Antibody recognition of the exodeoxyribonuclease 7 small subunit

The target is the small subunit of exodeoxyribonuclease 7 from Myxococcia. Its site spans two helices, the loop between them and part of the N-terminal segment.

Target sequence: MTAPDPALAPATDAAPRFEDLVGELEHIVAQLESGQLPLEKSLEAFERGMGLSKQAAAILDAAELKVEQLAGTATAPRTEPFDPR

Starting antibody Fv: VH: QVQLVQSGAEVKKPGASVKVSCKASGYTFTSFSISWVRQAPGQGLEWMGVIYYQSLELYAQKLQGRVTMTTDTSTSTAYMELRSLRSDDTAVYYCARLERAALSVWGQGTTVTVSS VL: DIQMTQSPSSLSASVGDRVTITCRASEDVSSWLSWYQQKPGKAPKLLIYAASTLYTGVPSRFSGSGSGTDFTLTISSLQPEDFATYYCQQSRALFTFGQGTKLEIK

Binder residues carry H: or L: for the heavy or light chain, target residues carry no prefix, and numbering is sequential along each chain. All structures and binding effects are computed and await experimental confirmation.

At the outset, the CDR-L3 backbone hydrogen-bonds to H27 and Q31, while L:W32 rests against E26, H27 and A30. CDR-H2 meets the second helix, where H:E57 forms a salt bridge with K41. In CDR-H3, H:R100 pairs with D20. Each design is compared with the incumbent, the best design so far.

1. The H:E57->Q/L:S91->K/L:L94->I variant, set against the starting design, is predicted to be a far weaker binder. It removes the charge that pairs with K41 and alters two CDR-L3 residues whose backbones bond to Q31. Lysine may be too long for L:91, but no reliable pose emerges and no single substitution can be blamed.

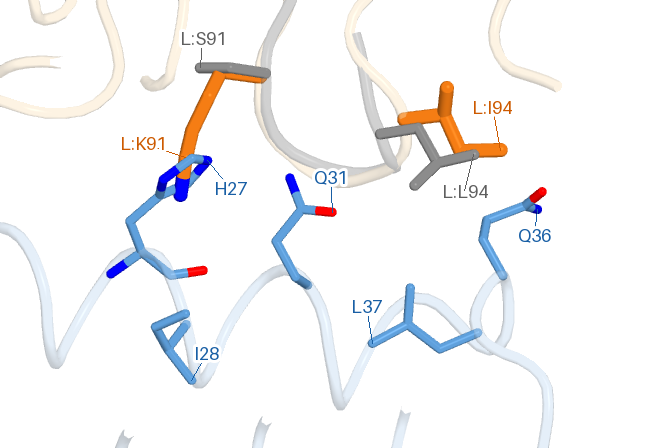
L:S91->K/L:L94->I laid onto the earlier pose near H27, Q31 and Q36, with old side chains gray, new ones orange and target residues blue. In every panel, a dashed line is a polar contact in that particular model; the description keeps to bonds found in a majority of the models.

2. For the binder carrying H:R100->Q/L:R92->K/L:L94->S, modelled association is strongly disfavored relative to the incumbent. Glutamine removes a like charge near R17 but cannot form the salt bridge with D20, and both light-chain substitutions affect residues that bond to Q31. The variant cannot be placed with confidence, so the cause remains open.

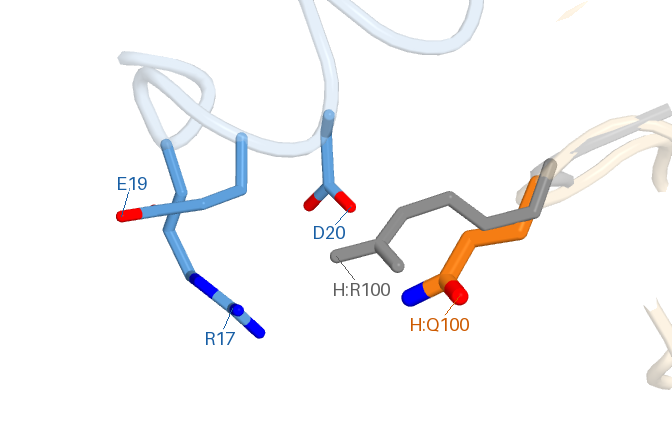
H:R100->Q laid onto the earlier pose beside R17, E19 and D20.

3. Introducing L:A93->G is expected to leave binding about the same, and the incumbent stays. Alanine lies against Q36, whereas glycine bonds to Q31 through its backbone. H:Y52 also bonds to Q31, and L:I2 and L:L94 engage Q36, but L:S91 and L:L94 lose their bonds to Q31. Gains and losses appear to cancel.

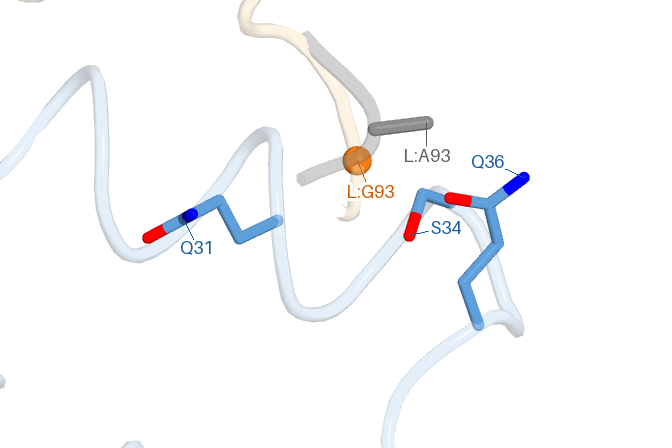
L:A93->G beside Q31, S34 and Q36.

4. With H:S55->G applied, predicted binding is maintained. This CDR-H2 position only grazes E44 with either residue, so the serine hydroxyl probably contributes little. The substitution is not kept.

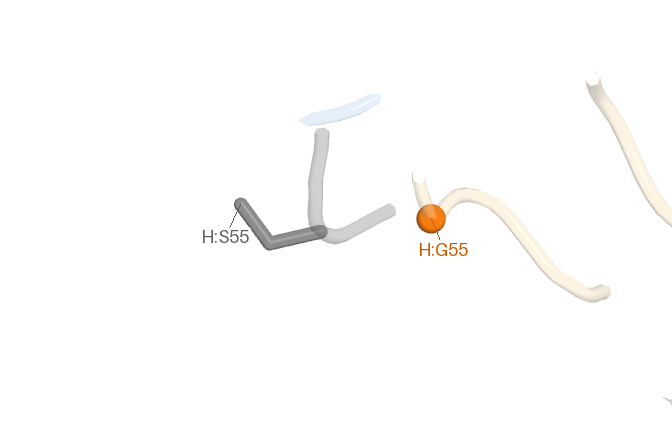
H:S55->G, with no target residue near enough to be drawn.

5. Consider H:S55->G/H:L56->K/H:R100->K. It severely hurts computed binding and yields no dependable pose. Because the glycine is tolerated alone, suspicion falls on the lysines. One puts a charge where leucine packs against E44 and A45, and the other replaces the arginine paired with D20. Their effects cannot be separated.

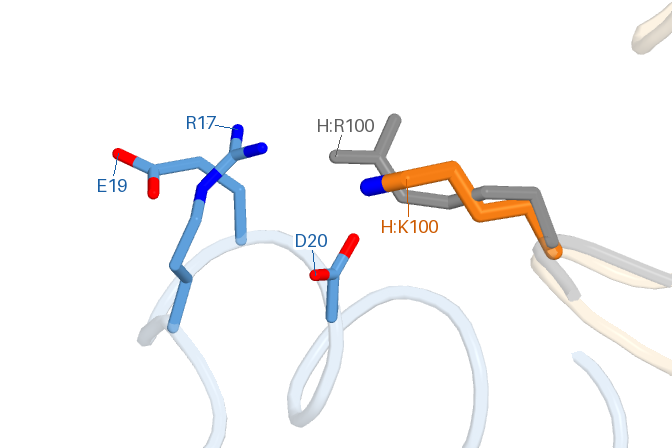
H:R100->K laid onto the earlier pose beside R17, E19 and D20.

6. The H:F29->S/L:R92->Y/L:A93->G variant is predicted to be a stronger binder and becomes the incumbent. Tyrosine retains a backbone bond to Q31 and adds packing against A30 and S34, whose small side chains plausibly leave room for a ring. Glycine again bonds to Q31. In CDR-H1, H:29 has no steady contact before or after, while H:T28 loses its bond to A14. H:E99 no longer sits near the like charge of D20. The new packing may explain the gain, but the tyrosine is not tested alone.

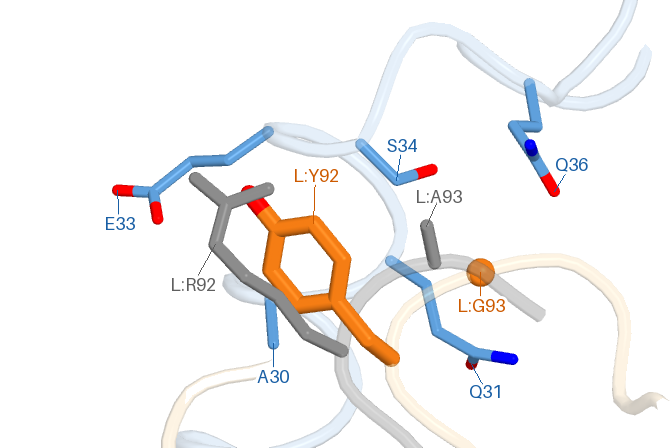
L:R92->Y/L:A93->G beside A30, Q31, S34 and Q36.

7. For the binder carrying H:Q54->D/H:E57->Q/L:Y92->W, predicted association is strongly disfavored. Aspartate adds a salt bridge with R48, glutamine reduces the K41 salt bridge to a hydrogen bond, and tryptophan preserves the contacts of tyrosine. These exchanges do not explain so large a loss.

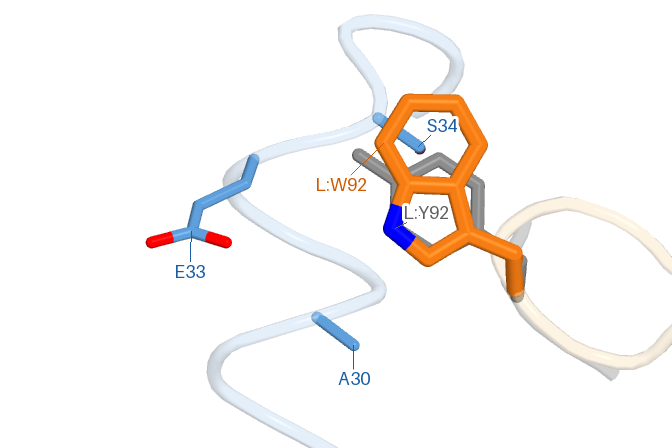
L:Y92->W beside A30, E33 and S34.

8. Introducing H:F32->Y is expected to leave binding intact, and it is not carried forward. Neither ring holds a steady contact from this CDR-H1 position. H:Y53 and H:L56 pick up contacts with R48, without evident benefit.

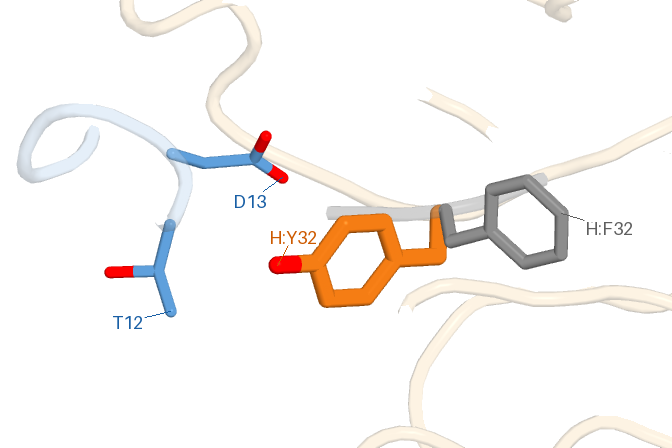
H:F32->Y near T12 and D13.

9. With H:T30->I/L:Y92->F/L:L94->F applied, modelled binding is reduced. H:30 has no steady contact in either form. L:F92 still covers A30 and S34 but loses the backbone bond to Q31. L:F94 touches Q36 without leucine's backbone bond, and L:I2 leaves Q36. A bulkier residue at L:94 may disturb the loop, although the combination prevents a firm assignment.

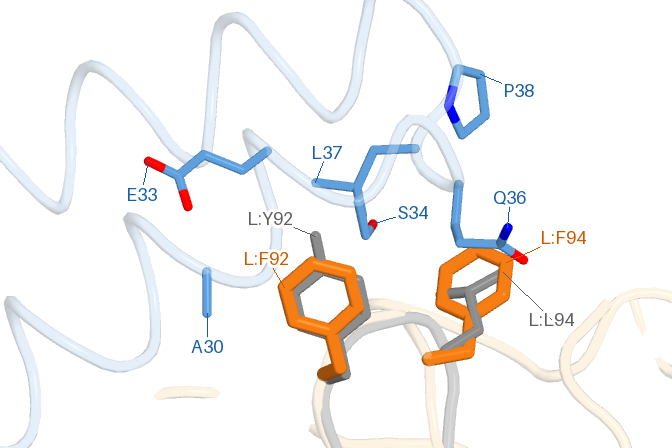
L:Y92->F/L:L94->F beside A30, S34, Q36 and L37.

10. Consider H:Y52->D. It hurts predicted binding. This CDR-H2 tyrosine bonds to Q31 and lies against R48. Aspartate gains a salt bridge with R48 but gives up Q31, the pose shifts, and H:E57 loses its salt bridge with K41. The new charge pair apparently cannot replace the reach and surface of the ring.

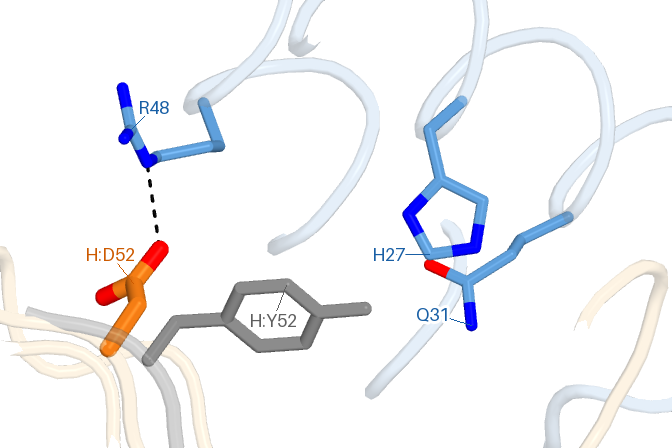
H:Y52->D with H27, Q31 and R48.

11. The H:Q54->S/L:W32->F/L:Y92->F variant, set against the incumbent, is predicted to be an equivalent binder and is not kept. Serine retains contact with R48, reaches L52 and bonds to E24, as H:S33 now also does. H:Y52 transfers its hydrogen bond from Q31 to H27. However, the smaller L:F32 loses E26, L:F92 touches E33 but loses its Q31 bond, and the K41 salt bridge disappears. These losses may offset the gains around E24.

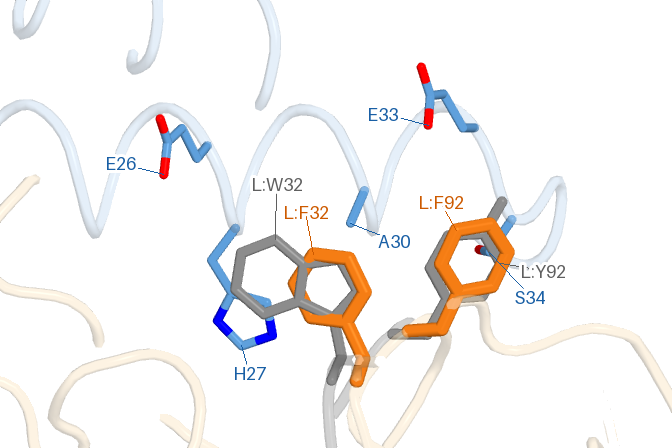
L:W32->F/L:Y92->F beside E26, H27, A30, E33 and S34.

12. For the binder carrying H:T28->R, computed association is on par with the incumbent, which stays. Where threonine has no steady contact, arginine reaches A11. The pose shifts, adding CDR-H2 contacts with R48 and removing the L:L94 bond to Q36. The extra reach at the rim seems to bring little.

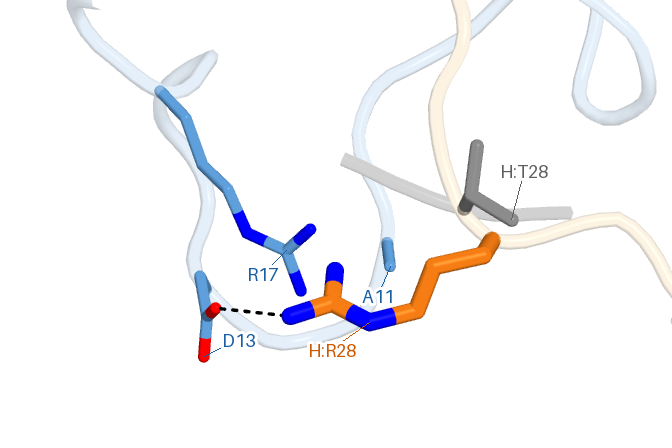
H:T28->R near A11, D13 and R17.

13. Introducing L:S91->T is predicted to raise binding, and this design becomes the incumbent. Both residues bond to H27 through the backbone. H:Y53 and H:L56 gain contacts with R48 and L:L94 loses its Q36 bond, but the same exchanges bring no benefit in design 12. Threonine's branched side chain may steady CDR-L3, though the contacts alone do not explain the gain.

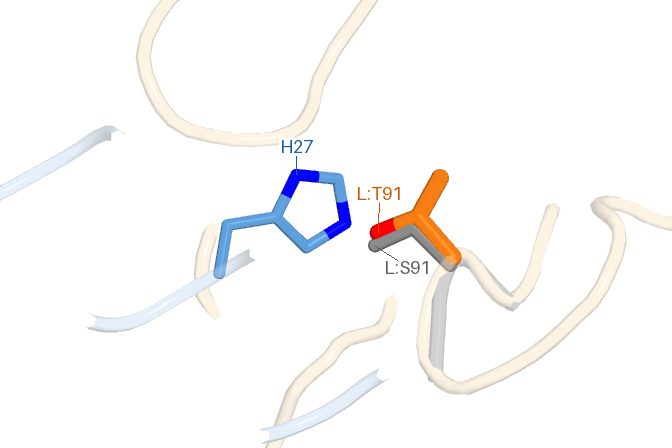
L:S91->T beside H27, with the old binder laid onto the new pose.

14. With H:Q54->A applied, predicted binding is enhanced, and the substitution is kept. In the incumbent, glutamine only brushes R48 and Q55. Alanine fits against L52, and its backbone bonds to E24 and R48. As the pose shifts, H:S33 bonds to E24, H:Y52 trades Q31 and R48 for E24 and H27, and H:Y53 loses its R48 bond. Similar contacts accompany serine in design 11, suggesting that a small side chain lets CDR-H2 settle closer to E24.

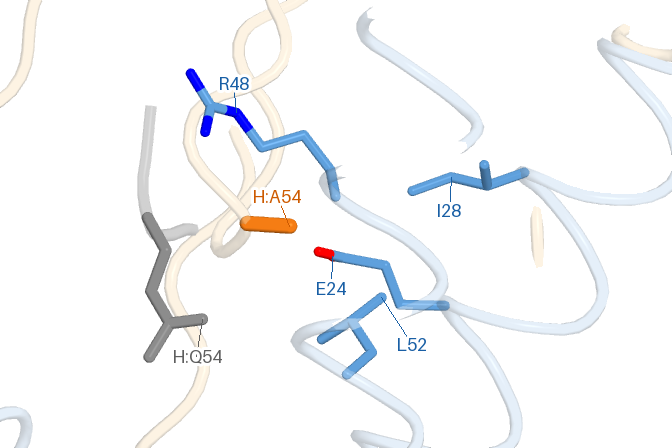
H:Q54->A among E24, I28, R48 and L52, with the old binder laid onto the new pose.

15. Consider L:T91->G. It greatly hurts modelled binding. The incumbent's threonine bonds through its backbone to both H27 and Q31, whereas glycine keeps only H27. New contacts of H:R100 with G23 and L:L94 with Q36 do not compensate. Glycine may leave the loop too flexible, which would fit the predicted order of threonine, then serine, then glycine.

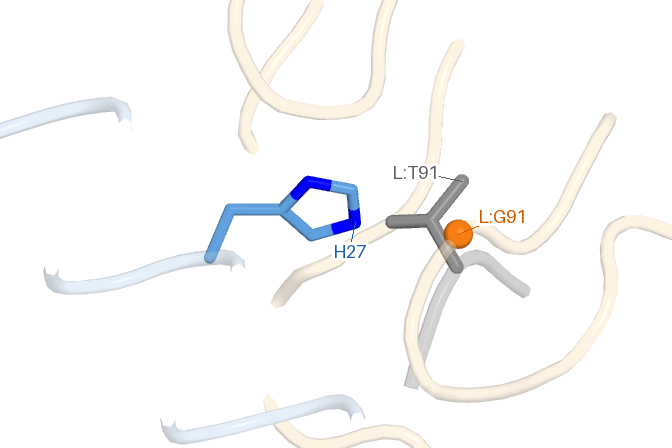
L:T91->G beside H27.

The best design overall is design 14, which carries H:F29->S/H:Q54->A/L:S91->T/L:R92->Y/L:A93->G. It is predicted to bind far better than the starting design, with a confidently modelled interface.

Final sequence: VH: QVQLVQSGAEVKKPGASVKVSCKASGYTSTSFSISWVRQAPGQGLEWMGVIYYASLELYAQKLQGRVTMTTDTSTSTAYMELRSLRSDDTAVYYCARLERAALSVWGQGTTVTVSS VL: DIQMTQSPSSLSASVGDRVTITCRASEDVSSWLSWYQQKPGKAPKLLIYAASTLYTGVPSRFSGSGSGTDFTLTISSLQPEDFATYYCQQTYGLFTFGQGTKLEIK

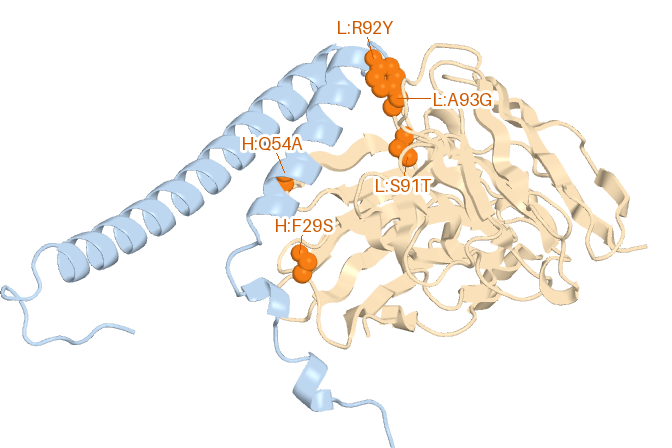
The whole final complex, with the target pale blue, the binder pale orange and side chains that differ from the start as orange spheres.

The predictions favor a binder that surrounds H27 with packing from L:W32, L:F95 and CDR-H3, and presents the CDR-L3 backbone to H27 and Q31. Threonine is preferred at L:91. Tyrosine at L:92, covering A30, E33 and S34, and glycine at L:93 are favored as a set with serine at H:29, which bonds to D20 in the final complex.

In CDR-H2, the predictions favor tyrosine at H:52 and a small residue, best alanine, at H:54, facing E24, R48 and L52. H:Y53 adds aromatic packing against P16, L21 and L52, the leucines at H:56 and H:58 cover the patch around I28, L37 and A45, and the H:E57 backbone holds K41.

Glycine at L:91 and aspartate at H:52 are each disfavored. Replacing H:L56, H:E57, H:R100 or L:L94 calls for caution, although those predicted losses come only from combined substitutions. Neither design that adds a salt bridge to R48 improves predicted binding, so this site appears to reward close fit and backbone hydrogen bonds more than added charge.